# Editing a minibinder against a response regulator

The binder covers a largely hydrophobic helix face, flanked by acidic residues, and a neighbouring loop that runs into a second helix. This surface belongs to an alphaproteobacterial response regulator containing a CheY-like receiver domain and an AraC-type DNA-binding domain; the sequence here may be a single domain.

Target: MVQFANSTTAVVLVVEDEPLIMLGSVQIVEDLGYIALQATNADEAIVLLEAHPEIVIVFTDIQMAGSMDGLALSNWAANRWPPLRFIIVSGGMRPRLVDMPTDAVFLAKPFKSSAIGRAIEGFRAAS

Starting 90-residue minibinder: HKKKKKKKKKKKIIRLIKKIIKFFLKQKKDKDKKDKKIIQKIRSQLMKIPENVQDPEEIVEKVIKILKENGVDPKTVIKIYYIFMQFIDD

The two are predicted to dock like this:
């Protein structure tokens, strides 16, 4: 909480199993001036979260292959690293608020790069 | 303001074009020599668009047309279109 509020540079973990969509998501994060780390599934994301305490935001698609989907990953990571913030995106049904980490931002696909910027700015303002 | 905003969008679209070409070249490097020639043809055609077209939406339309004409898989074309549309909005 304090670390994010006092920093102009954020490290964002992008979790996406589709390589072309990952390319777009990374470009959004980098265009906003942040560092993007990439994971193609939940297991890779957990390894990166353990190795990189500077990660402050997880930007994940719900729908992905592997041991956990993005919603399950988000709830698990929120319990393990409470200061983390989450941007959760999906083309399917919107999750109920109670099924997401506290203060997570949900974006329905299709979304614009500006929506990601507003979500991150909202996190900074709340901190 | 519209003219400056349009130039910004064009620059973002050009960056994305270059990244997509690099992605295709990297993915095809270990596969088929014929596929590599097709990707180089696509690269040549795509890099010419910004020389004559200023409107970002028109650039995207021409990119999509070139990809389709060169036999790029329809699911891949849809994903590329989706990525571009994330950046048309400022």
């Amino acid at each position: 909480m304090v670390q994010f509020a006092n920093s102009t540079t954020a490290v964002v973990l992008v979790v996406e199993d589709e390589p072309l969509i990952m390319l777009g998501s990374v470009q959004i994060v980098e265009d906003l001036g942040y560092i993007a780390l990439q994971a193609t599934n939940a297991d890779e994301a957990i390894v990166l979260l353990e190795a990189h305490p500077e990660i402050v935001i997880v930007f994940t698609d719900i729908q992905m292959a592997g041991s956990m989907d993005g919603l399950a990953l988000s709830n698990w990571a929120a319990n393990r690293w409470p200061p983390l913030r989450f941007i959760i995106v999906s083309g399917g049904m919107r999750p109920r608020l109670v099924d997401m980490p506290t203060d997570a931002v949900f974006l329905a696909k299709p979304f614009k790069s500006s929506a990601i910027g507003r979500a991150i700015e909202g996190f900074r303002a709340a901190s | 303001h519209k003219k400056k905003k349009k130039k910004k969008k064009k620059k973002k679209i050009i960056r994305l074009i270059k990244k997509i070409i690099k992605f295709f070249l990297k993915q095809k490097k270990d596969k088929d020599k014929k596929d590599k020639k097709i990707i180089q043809k696509i690269r040549s055609q795509l890099m010419k668009i910004p020389e004559n077209v200023q409107d970002p939406e028109e650039i995207v339309e021409k990119v999509i047309k070139i990809l389709k004409e060169n036999g790029v898989d329809p699911k891949t074309v849809i994903k590329i279109y989706y990525i571009f549309m994330q950046f048309i909005d400022d």

Every structure and binding effect described here is computed, not measured. The binder docks through helices 1 and 4. Each mutant is built from, and compared with, the best design so far, called the incumbent. Residues belong to the binder unless marked as the target's.

## 1. K12F

Is the K12F mutant predicted to be the better binder?

No, it is predicted to be worse, and Lys12 stays. In helix 1, Lys12 only grazes target Asp31, whereas phenylalanine rests against it. Replacing a positive charge with a nonpolar ring beside a carboxylate plausibly costs more than is gained from a new contact between Ile80 and target Leu20.

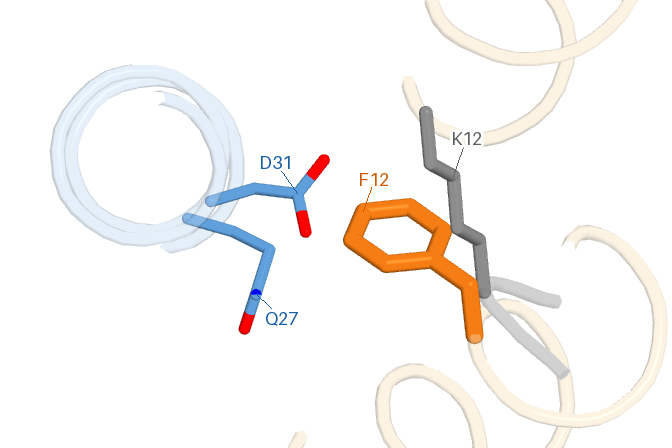
K12F near target Gln27 and Asp31, with the old side chain gray, the new one orange and target residues blue. Each close-up shows one of several predicted models, with close polar atoms joined by dashes; a bond that most other predictions lack is treated as absent in the text.

## 2. K19Y/I20M/K79Y/D89E

Is predicted binding better after K19Y/I20M/K79Y/D89E, or not?

It is far worse, and the incumbent stands. Lys19 in helix 1 and Lys79 in helix 4 form salt bridges with target Glu30 and Glu18, respectively, which tyrosines cannot do. That may explain why the mutant has no reliable placement, although four simultaneous edits obscure the cause.

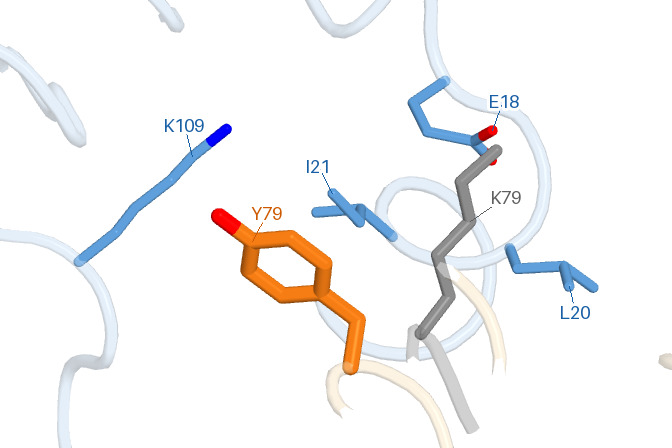
K79Y with target Glu18, Leu20, Ile21 and Lys109.

## 3. D89Q

Is D89Q expected to be beneficial, detrimental or neutral?

Neutral, so it is not kept. Asp89, in the tail after helix 4, skims target Lys112 and Ser114. Gln89 leans on that lysine and hydrogen-bonds to it through its own backbone, but Met85 loses a similar bond. The changes may cancel.

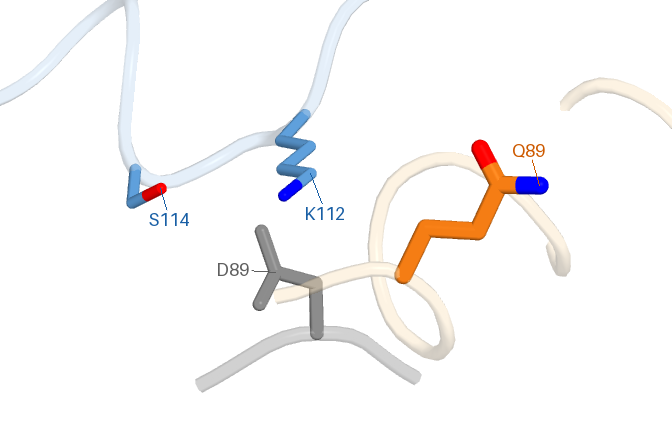
D89Q with target Lys112 and Ser114.

## 4. D89E

Is the D89E mutant's modelled binding stronger or weaker?

Neither; it is about equal, and Asp89 stays. The longer acid still hardly reaches target Lys112. Ile80 gains contact with target Leu20, without evident benefit.

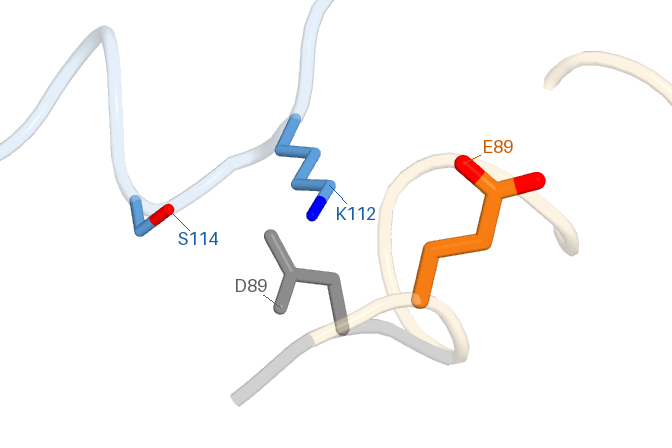
D89E with target Lys112 and Ser114.

## 5. F23E/K79I/F87Y/D89E

Does the F23E/K79I/F87Y/D89E mutant hold the target more tightly?

Seemingly not; its predicted grip loosens greatly, and the edits are dropped. Tyr87 in helix 4 adds hydrogen bonds to target Asp31 and the backbone of target Gln27 and Ile28, while Glu89 pairs with target Lys112. However, Ile79 loses the salt bridge to target Glu18, and Glu23 in helix 1 leaves target Pro19 and sets a charge against target Leu20 and Leu23. These costs may outweigh the new polar bonds.

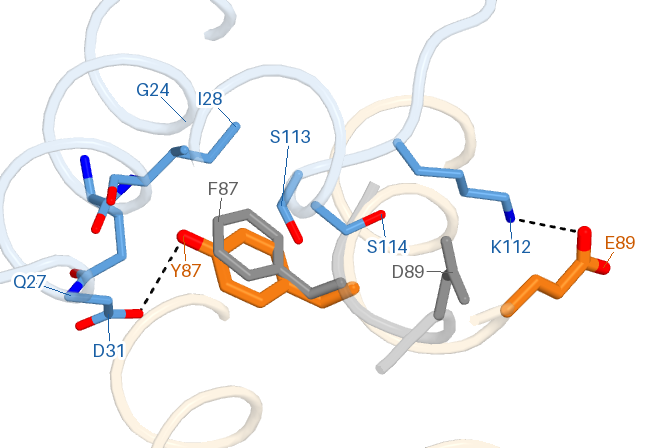
F87Y/D89E with target residues including Gln27, Ile28, Asp31 and Lys112.

## 6. R15N/K79H/Y82R/M85E

How does R15N/K79H/Y82R/M85E affect complex formation?

It is predicted to be strongly disfavoured, with no dependable docking, and the incumbent remains. The edits remove Arg15 and Lys79, partners of target Asp31 and Glu18, and put a charge where Tyr82 meets target Ile21 and Pro110. Any of these could hurt, as could the new acid at 85.

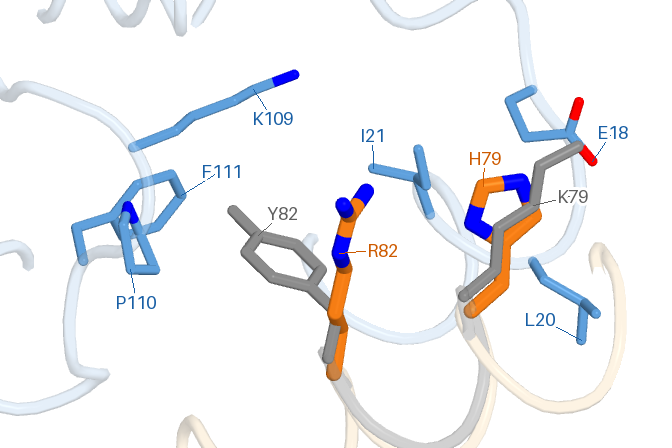
K79H/Y82R with target residues including Glu18, Ile21 and Pro110.

## 7. K19R

Is the K19R mutant predicted to be the better binder?

Yes, and it becomes the incumbent. Arg19 retains lysine's salt bridge with target Glu30 and hydrogen bond to target Gln27, while leaving target Leu23. The backbones of Lys12 and Leu16 gain bonds to target Gln27, and Ile80 meets target Leu20. Ile83 loses target Gly24, and Met85 its bond to target Lys112. Arginine's broader charged group may seat helix 1 more favourably.

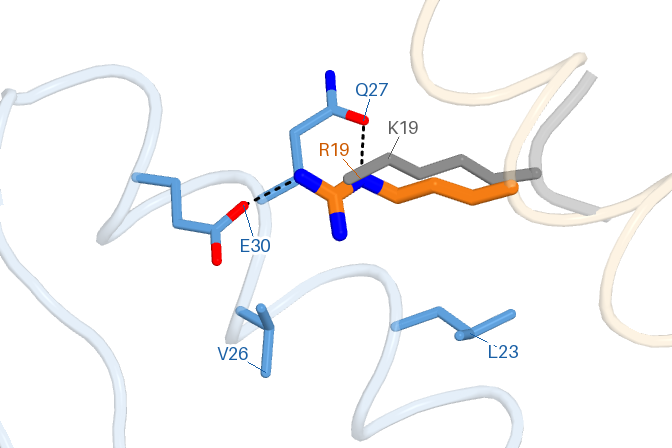
K19R with target Leu23, Val26, Gln27 and Glu30.

## 8. K12I/F23H/I83Q/D89Y

Does computed binding improve after K12I/F23H/I83Q/D89Y?

No, it is much worse, and nothing is carried forward. Phe23 and Ile83 cover the hydrophobic patch around target Leu20, so more polar replacements probably suit it poorly. Without a trustworthy model of the complex, that remains an inference, and the other edits may contribute.

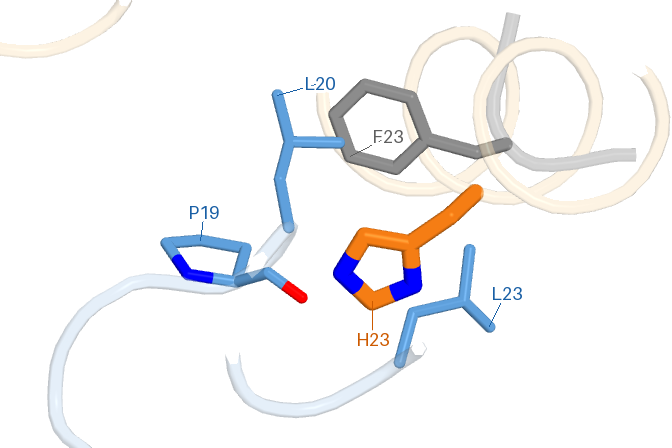
F23H with target Pro19, Leu20 and Leu23.

## 9. K12Y/T76F/Y82W/D90H

Which label fits K12Y/T76F/Y82W/D90H: beneficial, detrimental or neutral?

Strongly detrimental, by prediction, so the incumbent stays. Bulkier rings at 12, 76 and 82 may crowd the interface, and histidine replaces Asp90, which hydrogen-bonds to target Ser113 and Ser114. No convincing bound arrangement emerges to distinguish these possibilities.

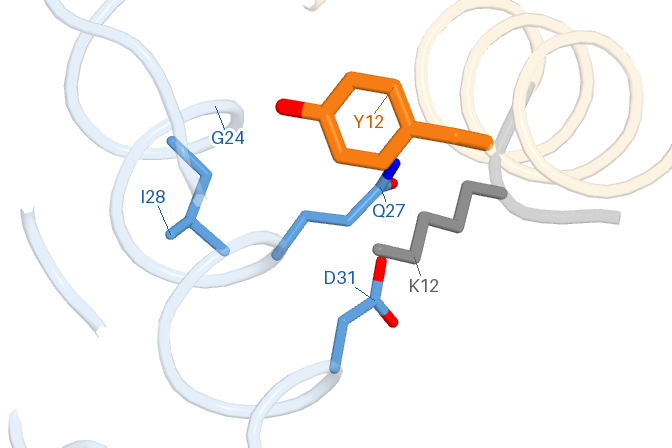
K12Y with target Gly24, Gln27, Ile28 and Asp31.

## 10. D30K/N52E/I83V/M85N

Is predicted binding stronger or weaker with D30K/N52E/I83V/M85N?

Stronger, and all four edits join the incumbent. In helix 4, Met85 has no lasting target contact, whereas Asn85 hydrogen-bonds to target Lys112 through both backbone and side chain. The smaller Val83 keeps target Ile21 but releases target Leu20. Phe87 gains target Gly24, and Asp89 eases off target Lys112. Positions 30 (a loop) and 52 (helix 2) make no persistent contact before or after. Asn85 is an appealing explanation, but its effect is not isolated.

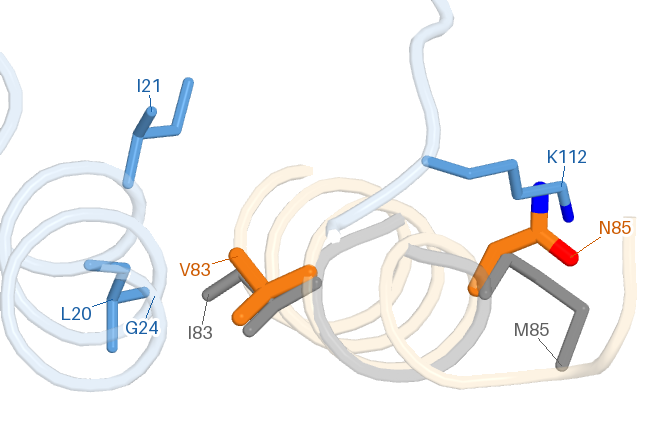
I83V/M85N with target Leu20, Ile21, Gly24 and Lys112.

## 11. L16R/I20R/V83I/D90G

Does L16R/I20R/V83I/D90G tighten the hold on the target?

Seemingly not; the modelled hold is far looser, its geometry uncertain, and the mutant is set aside. Arginines replace Leu16, which lies against target Gln27, and Ile20, near target Leu23, perhaps overloading an already positive helix. Glycine removes Asp90's side-chain bond to target Ser114. Ile83 is a less likely cause, since earlier incumbents dock with it.

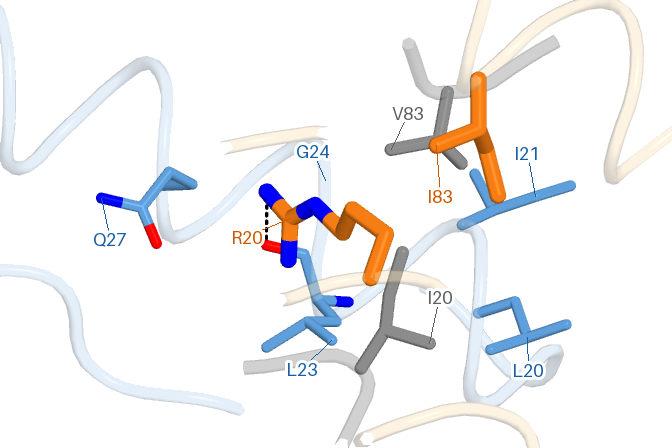
I20R/V83I with target residues including Leu20, Ile21 and Leu23.

## 12. I88V

What does I88V do to complex formation?

It is predicted to leave it essentially unaffected, and Ile88 stays. This tail residue only brushes target Lys112, so shortening it presumably sacrifices little. Asn85 loses its side-chain bond to that lysine, while Asp89 gains contact with it.

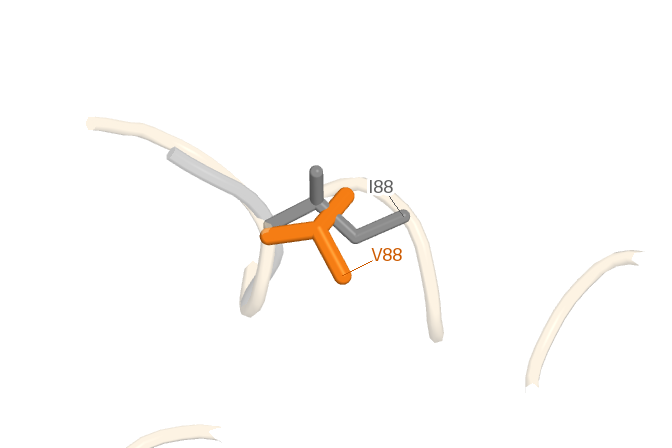
I88V, with no target residue close enough to draw.

## 13. K79L/Q86E/F87Q/D89E

Is the K79L/Q86E/F87Q/D89E mutant predicted to bind better?

No, far worse, with no credible placement; the incumbent holds. Leucine cannot replace Lys79's salt bridge with target Glu18, and glutamine removes the Phe87 ring from target Gly24 and Ile28. Both are plausible losses. Gln86 bonds to target Ser113 through its backbone, so the effect of an acid there is less clear.

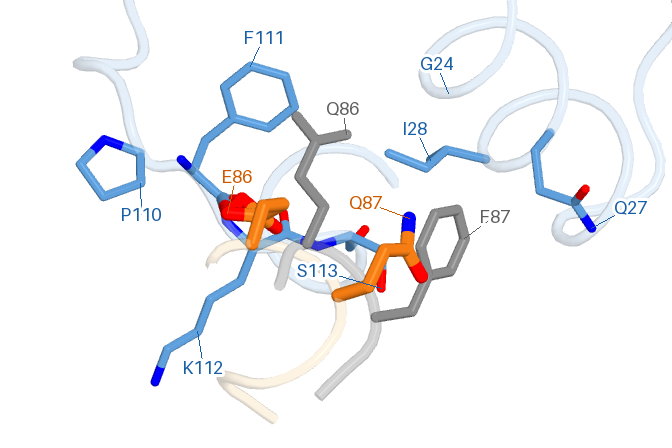
Q86E/F87Q with target residues including Gly24, Ile28 and Ser113.

## 14. F87S

Is predicted binding better after F87S, or not?

It is worse, and Phe87 stays. The ring lies across target Gly24, Gln27, Ile28 and Ser113, while serine scarcely reaches the last of these. Asn85 also loses both bonds to target Lys112, and Phe23 leaves target Leu23. This single edit suggests that the ring both fills space and steadies other contacts.

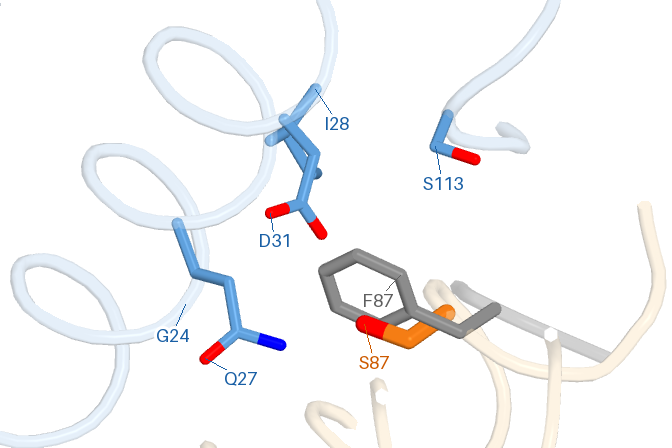
F87S with target Gly24, Gln27, Ile28, Asp31 and Ser113.

## 15. R15Q/R19Q/I80Y/F87M

Is R15Q/R19Q/I80Y/F87M expected to be beneficial, detrimental or neutral?

Severely detrimental, and it is not kept. Neutral glutamines cannot preserve the salt bridges to target Asp31 and Glu30. Tyr80 adds bulk near target Leu20, and flexible Met87 replaces a flat ring. The mutant cannot be docked with confidence, and each edit's share is unknown.

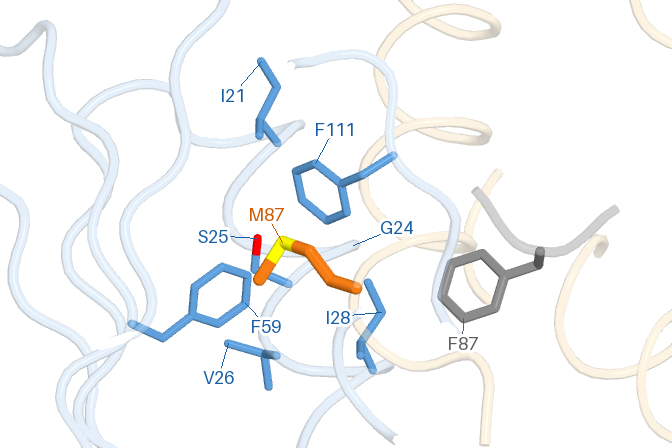
F87M laid onto the incumbent's pose, with target residues including Gly24, Ile28 and Phe111.

## 16. F23Y

Is the F23Y mutant's computed binding stronger or weaker?

Neither; it is about equal, and Phe23 stays. Both rings rest on target Leu20 and Leu23, and the hydroxyl adds no bond to the target.

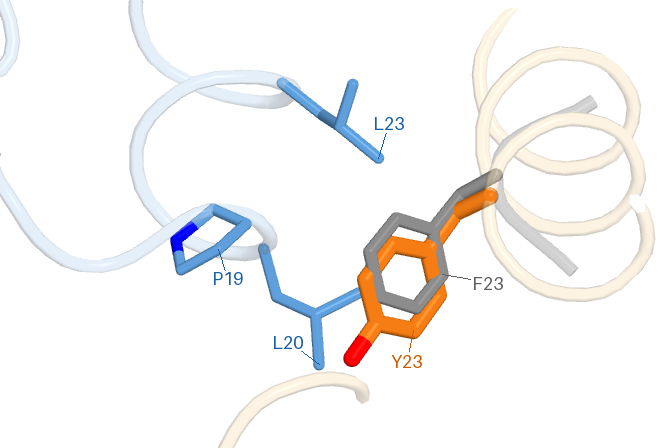
F23Y with target Pro19, Leu20 and Leu23.

## What this target wants

The best design carries K19R/D30K/N52E/I83V/M85N. It is predicted to bind far better than the start, with a confidently modelled interface.

Final sequence: HKKKKKKKKKKKIIRLIKRIIKFFLKQKKKKDKKDKKIIQKIRSQLMKIPEEVQDPEEIVEKVIKILKENGVDPKTVIKIYYVFNQFIDD

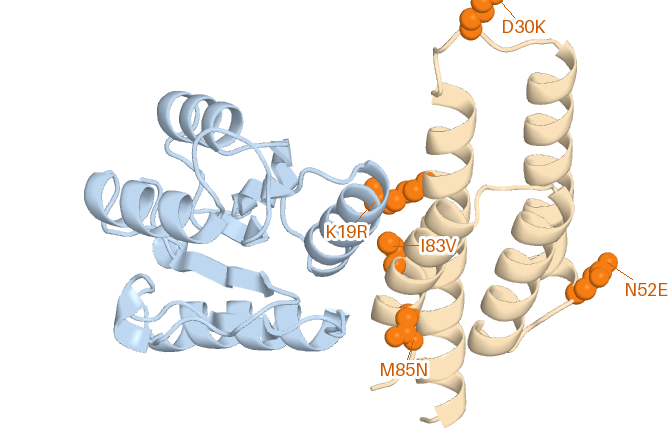
The final complex, with the target pale blue, the binder pale orange and side chains that differ from the start as orange spheres.

The predictions favour a nonpolar centre. Phe87 over target Gly24 and Ile28 has direct support from a single edit, and position 23 accepts phenylalanine or tyrosine against target Leu20 and Leu23. Ile80, Tyr82 and Val83 complete the cover of target Leu20, Ile21 and Pro110.

Around that centre, they favour positive side chains at 15, 19 and 79, facing target Asp31, Glu30 and Glu18. Arginine beats lysine at 19, and lysine beats phenylalanine at 12; support for 15 and 79 comes only from contacts and combined edits. Asn85, the Gln86 backbone and Asp90 supply hydrogen bonds to target Lys112 through Ser114, while conservative edits at 88 and 89 matter little.

The predictions argue against shrinking Phe87 to serine and, less directly, against removing the salt bridges or placing polar groups on the hydrophobic patch. Extra contacts alone do not ensure better predicted binding.